Scientist: The target is the endonuclease domain of the replication-associated protein (Rep) of Beet curly top virus: RIQAKNIFLTYPQCSLSKEEALEQIQGIQLSSNKKYIKIARELHEDGQPHLHVLLQLEGKVQITNIRLFDLVSPTRSAHFHPNIQGAKSSSDVKSYVDKDGDTIEWGEF

The starting minibinder has 77 residues: NEELLREQFRLAAELYQLVGPEGQEEISKGARAIRDYLRQADTMSPEQRRDFLEARIRLLREKIAKRRAKLAARAAQ

Modelled complex:
């Protein structure tokens, strides 16, 4: 359904730490190598924590399983299901890379 | 248990930053191991969970120290 090499993931109401989310995302098998990951943790307008992820791959991958990027709660056996979007423009990707605040990065953009 | 898991994630993030994309195979192997643990933890005893996480933490600290020593040696030259 989605074919892209720059993928935005938004996990609403997700209390996982940036470090935990990074490790779980690193464990997801994809048909292309991961190149760059940036995770931002933000409080939404309703006060609930959200995680926002940019996942950049070396090549395009097709995403047909909408559960592929689900993260697991370590203590509750719950899953955090993200909104998944393929990036449409380089300006959107650059804007995300330039984000400040409660963020963690991995890899080389 | 929860504290150990947080420490494991903190150490893993530190190691993955030191290794970078060049070490993707090592990163993927470690990340799959913890993902498999998270999926099976409910079937493990508290002692088994603690033993796994403590072993992971010792391994991560060892790898971090080794990688930092390499970087420090290069910087000294």
């Amino acid at each position: 359904r989605i074919q892209a090499k720059n993928i935005f993931l938004t996990y609403p109401q997700c209390s996982l730490s940036k470090e935990e989310a990074l490790e779980q995302i690193q464990g997801i098998q994809l048909s292309s190598n991961k190149k760059y990951i940036k995770i931002a943790r933000e409080l939404h307008e309703d006060g609930q924590p959200h995680l926002h992820v940019l996942l950049q791959l070396e090549g395009k991958v097709q995403i047909t399983n909408i559960r592929l990027f689900d993260l697991v709660s370590p203590t509750r056996s719950a899953h955090f299901h993200p909104n998944i979007q393929g990036a449409k423009s380089s300006s959107d990707v650059k804007s995300y890379v330039d984000k400040d605040g409660d963020t963690i990065e991995w890899g080389e953009f | 248990n929860e504290e150990l898991l947080r420490e494991q994630f903190r150490l893993a993030a530190e190691l993955y930053q030191l290794v970078g994309p060049e070490g993707q195979e090592e990163i993927s192997k470690g990340a799959r191991a913890i993902r498999d643990y998270l999926r099976q933890a409910d079937t493990m005893s508290p002692e088994q969970r603690r033993d796994f996480l403590e072993a992971r933490i010792r391994l991560l600290r060892e790898k971090i120290a080794k990688r930092r020593a390499k970087l420090a040696a290069r910087a000294a030259q």

How does it sit?

Colleague: The structures are model-generated, and the binding effects are predicted from them, not measured. The binder's first two helices lie against a target helix carrying Glu23. That glutamate takes hydrogen bonds from binder Gln8 and Tyr16 and a salt bridge from Arg56 in helix 3, while binder Phe9, Ala31 and Ile34 pack around it. Nearby, binder Pro21 and Ile27 rest against target Trp106.

Scientist: What does G30Y do in helix 2?

Colleague: Predicted binding is about the same. Glycine and tyrosine both only graze target Glu23, so the ring adds little to the interface.

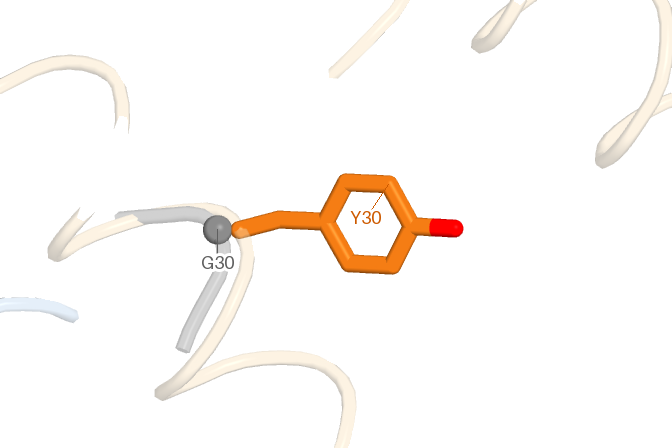
G30Y is shown with the old residue gray and the new orange; target residues, otherwise blue, are too distant to appear. Dashes in these pictures mark polar contacts in a single prediction; the text follows the consensus of the predictions, so the two can differ.

Scientist: And Q8N in helix 1, with A31R and R32H in helix 2?

Colleague: Predicted binding is far weaker. The original residues meet target Glu23, Gln26 and Gly27, but this mutant cannot be placed reliably, and no single mutation can be blamed.

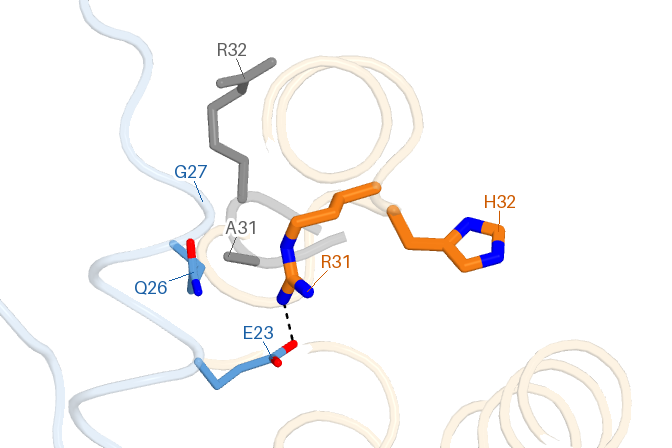
A31R and R32H appear with target Glu23, Gln26 and Gly27, the old binder overlaid on the new pose.

Scientist: What about I34R in helix 2?

Colleague: It makes predicted binding much weaker. Arginine lies against target Glu23 as isoleucine does, but forms no salt bridge, and binder Gln8 loses its hydrogen bond there. A long, charged side chain may disturb the arrangement around that glutamate.

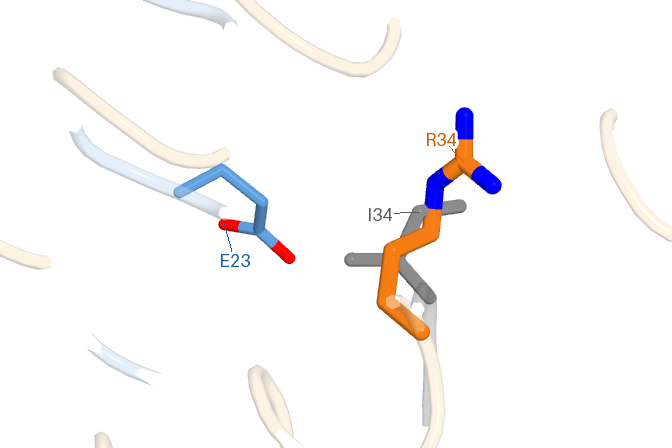
I34R is shown beside target Glu23.

Scientist: How does Q8V fare?

Colleague: Predicted binding is weaker. Valine cannot replace glutamine's hydrogen bond to target Glu23, and binder Arg56 loses its salt bridge too, suggesting that these polar contacts support each other.

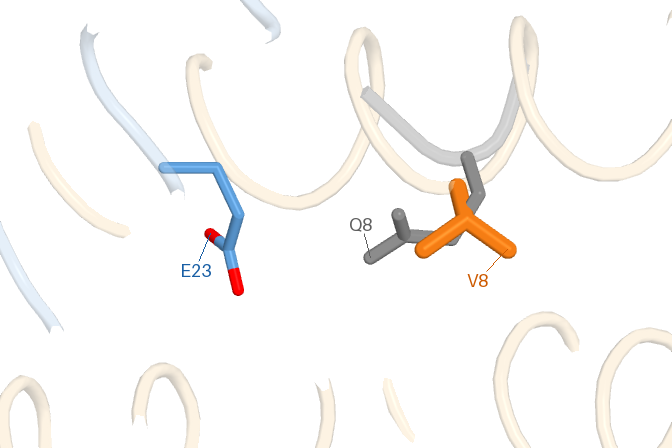
Q8V is shown with target Glu23.

Scientist: And A31E?

Colleague: Binding is predicted to be far weaker. Alanine fits against target Glu23 and Gln26, where a larger, negative side chain could be crowded and repelled. That is an inference, since the mutant has no dependable pose.

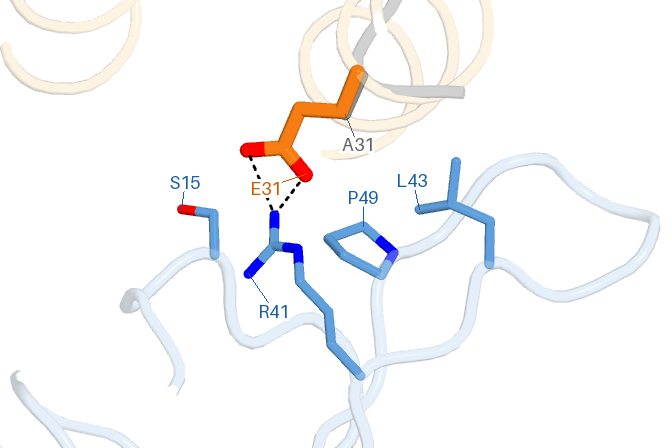
A31E appears with target Ser15, Arg41, Leu43 and Pro49, the old binder overlaid on the new pose.

Scientist: What happens with R32Q?

Colleague: Predicted binding is stronger, and this mutant becomes the current lead. Arginine touches only target Gly27. Glutamine keeps that contact and adds packing and a hydrogen bond with target Gln29, whose polar groups plausibly suit an amide.

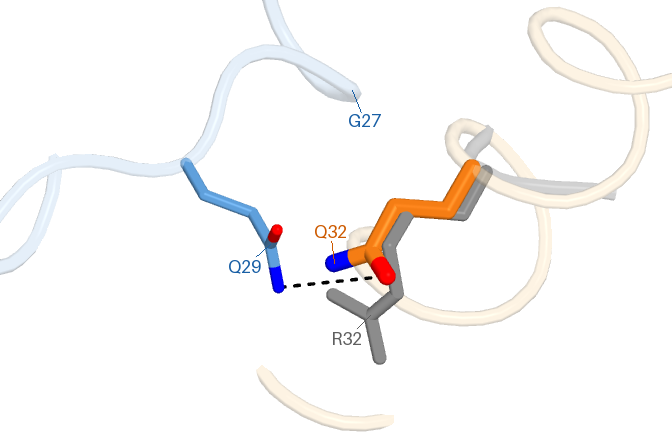
R32Q is shown with target Gly27 and Gln29.

Scientist: What about F9Y in helix 1?

Colleague: Against the current lead, predicted binding is weaker. Either ring covers target Glu19, Glu20 and Glu23, but binder Gln8 loses its hydrogen bond to target Glu23, and binder Gln24 its bond to the target Lys34 backbone. Accommodating the hydroxyl may shift the binder.

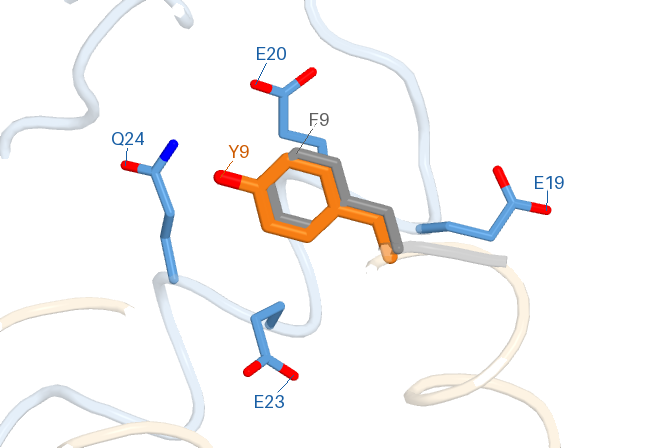
F9Y is shown with target Glu19, Glu20, Glu23 and Gln24.

Scientist: And P21Y, in the loop after helix 1?

Colleague: Predicted binding hardly changes. Proline's contacts with target Trp106 and Gly107 give way to contacts with Lys35, Glu58 and Glu108, including a hydrogen bond to Glu58. Losses elsewhere, such as binder Gln24's hold on target Lys34, may offset the gains.

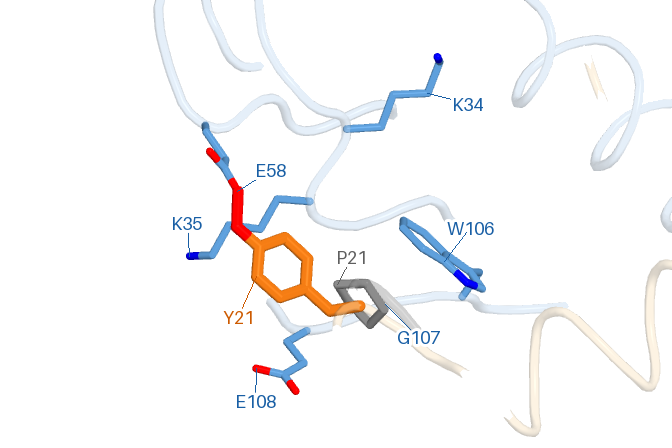
P21Y is shown with target Lys35, Glu58, Trp106, Gly107 and Glu108.

Scientist: What does G30P do?

Colleague: It leaves predicted binding essentially unchanged. Proline, like glycine, only brushes target Glu23. It seems tolerated, although proline often strains helices and binder Gln32 loses its hydrogen bond to target Gln29.

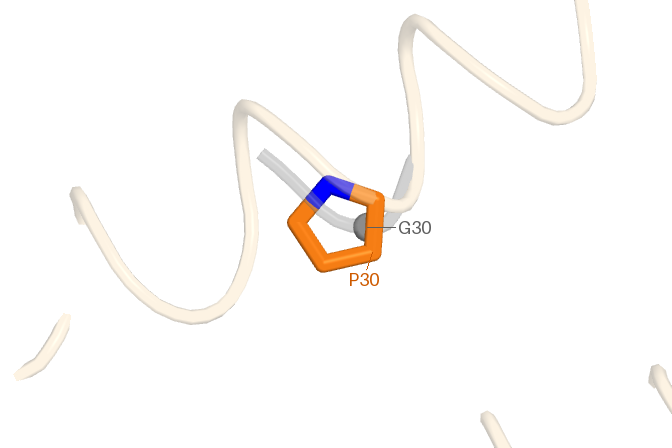
G30P is shown with no target residue near enough to draw.

Scientist: How about R56Y in helix 3?

Colleague: Weaker binding is predicted. The salt bridge to target Glu23 becomes a glancing contact, so the positive charge probably matters.

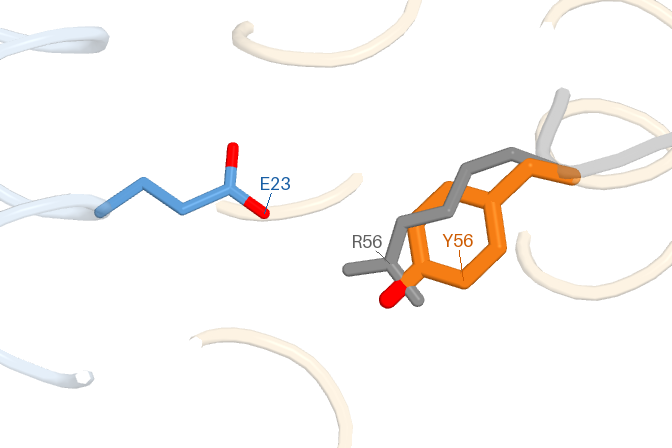
R56Y is shown with target Glu23.

Scientist: And Y16M in helix 1?

Colleague: Predicted binding is stronger, so Y16M joins R32Q in the current lead. Methionine gives up tyrosine's hydrogen bond to target Glu23 but still lies against it, and also reaches target Leu22 and Gln26. The backbone hydrogen bond to target Trp106 remains. A flexible, nonpolar chain apparently fits here better than the ring.

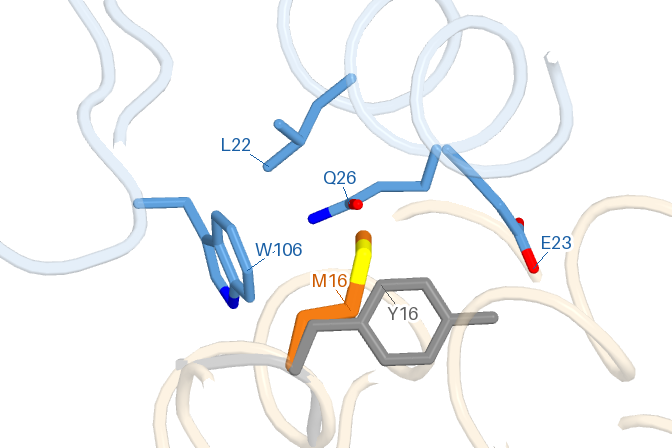
Y16M is shown with target Leu22, Glu23, Gln26 and Trp106.

Scientist: What about L38M in helix 2?

Colleague: This mutant has weaker predicted binding. In the current lead, leucine touches target Val72; methionine adds target Gln24, Pro74 and a backbone hydrogen bond to Arg76. However, binder Arg35 lets go of target Gln24, and binder Ala31 of target Gln26, which may outweigh those additions.

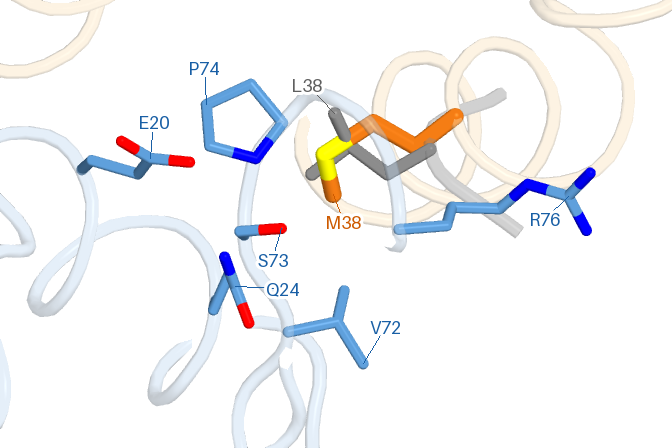
L38M is shown with target Gln24, Val72, Pro74 and Arg76.

Scientist: And R58A in helix 3?

Colleague: Predicted binding stays level, consistent with neither residue making a lasting contact with the target.

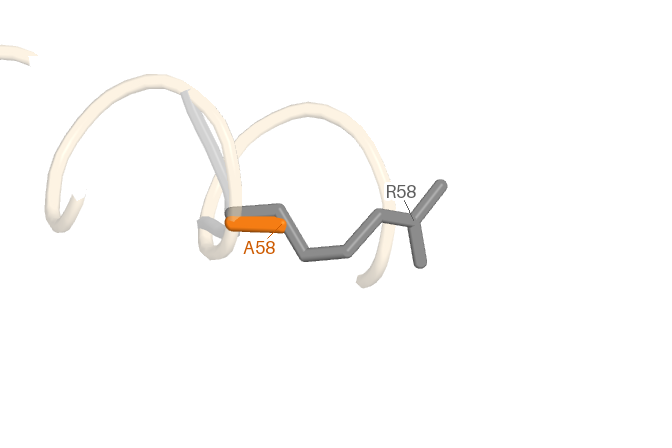
R58A is shown with no target residue in drawing range.

Scientist: How does F9Y behave with Met16 in the binder?

Colleague: Predicted binding is slightly weaker. Tyrosine covers the same three target glutamates as phenylalanine and again gains no hydrogen bond. Binder Glu22 also comes near target Glu108, a possible source of repulsion.

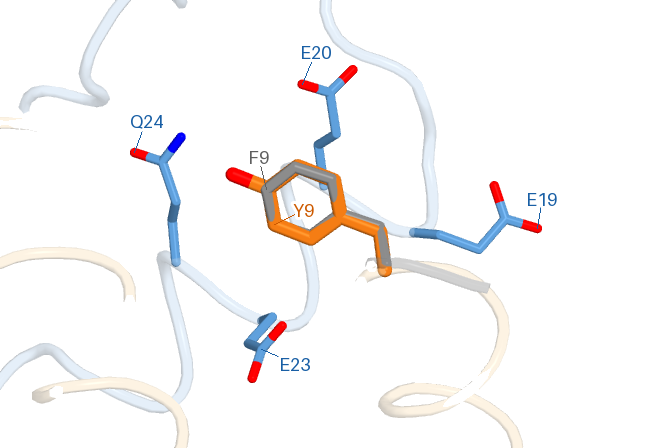
F9Y appears beside target Glu19, Glu20, Glu23 and Gln24.

Scientist: What about R35T, Y37R and L38M, all in helix 2?

Colleague: Together they make predicted binding far weaker. In the current lead, Arg35 hydrogen-bonds to target Gln24 and the Asp70 backbone, binder Leu38 meets target Val72, and binder Tyr37 has no consistent partner. The mutant's placement is too uncertain for contacts to explain the result.

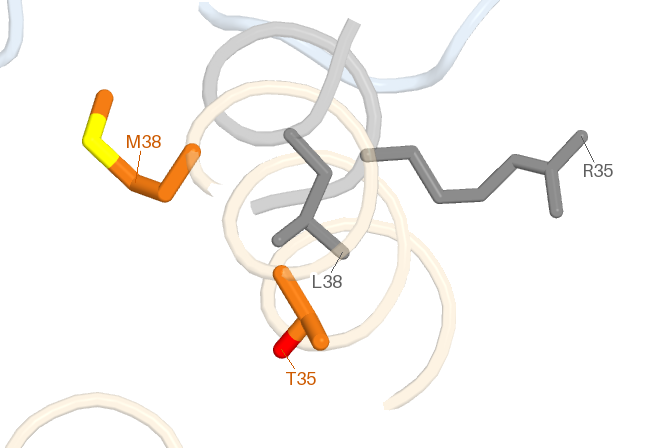
R35T and L38M appear without nearby target residues, the old binder overlaid on the new pose.

Scientist: And Q17S, R35T and R56F, one in each helix?

Colleague: Much weaker binding is predicted. Serine loses glutamine's hydrogen bond to the target Glu105 backbone, threonine loses the bonds to target Gln24 and Asp70, and phenylalanine loses the salt bridge to target Glu23. Each could contribute, but their shares cannot be separated.

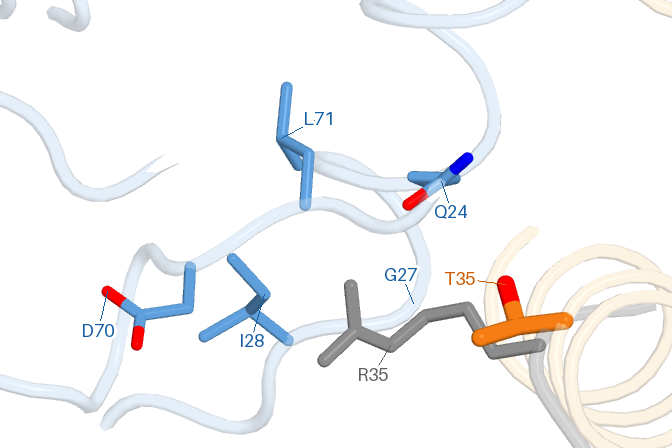
R35T is shown with target Gln24, Gly27, Ile28, Asp70 and Leu71.

Scientist: What about P21R in the loop, with I34M and Q40R in helix 2?

Colleague: Predicted binding is slightly stronger, and all three enter the current lead. Binder Arg21 keeps proline's contact with target Trp106, meets Lys35, and forms salt bridges with Glu58 and Glu108. Binder Met34 lies against target Glu23 as isoleucine does, while binder Arg40 loses glutamine's faint contact with target Arg76. The salt bridges are a plausible benefit, but no mutant isolates them.

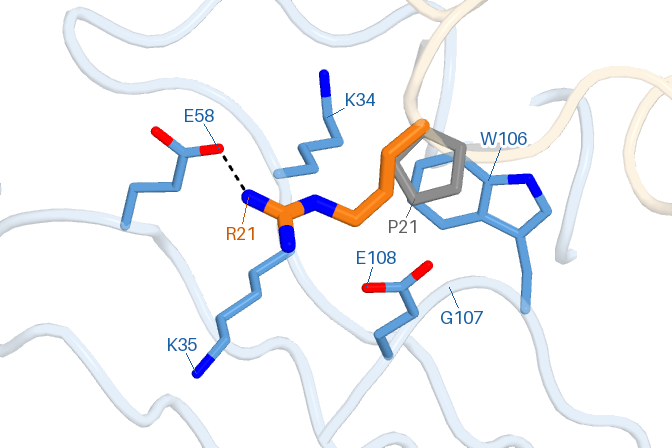
P21R is shown with target Lys35, Glu58, Trp106 and Glu108.

Scientist: Which design is best overall?

Colleague: The one carrying Y16M, P21R, R32Q, I34M and Q40R, with a confidently modelled interface and far stronger predicted binding than the start: NEELLREQFRLAAELMQLVGREGQEEISKGAQAMRDYLRRADTMSPEQRRDFLEARIRLLREKIAKRRAKLAARAAQ

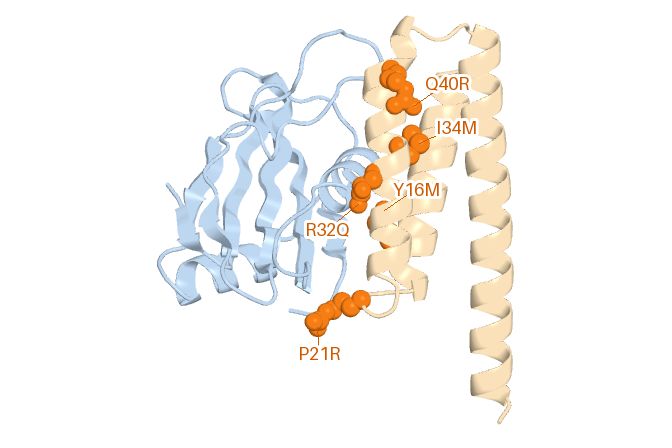
The final complex shows the target pale blue and the binder pale orange, with side chains that differ from the start as orange spheres.

Scientist: What does this target want from a binder?

Colleague: The predictions favor surrounding target Glu23 with a hydrogen-bond donor at binder position 8, a positive charge at 56, and nonpolar packing from Phe9, Met16, a small Ala31 and isoleucine or methionine at 34. They also favor glutamine at 32, facing target Gln29. Arginines at binder positions 21 and 35 make useful-looking polar contacts, though that evidence comes from combined mutations.

Binder positions 30 and 58 tolerate the substitutions tried. The predictions argue against removing the polar partners at 8 or 56, and against glutamate at 31, arginine at 34, tyrosine at 9 and methionine at 38.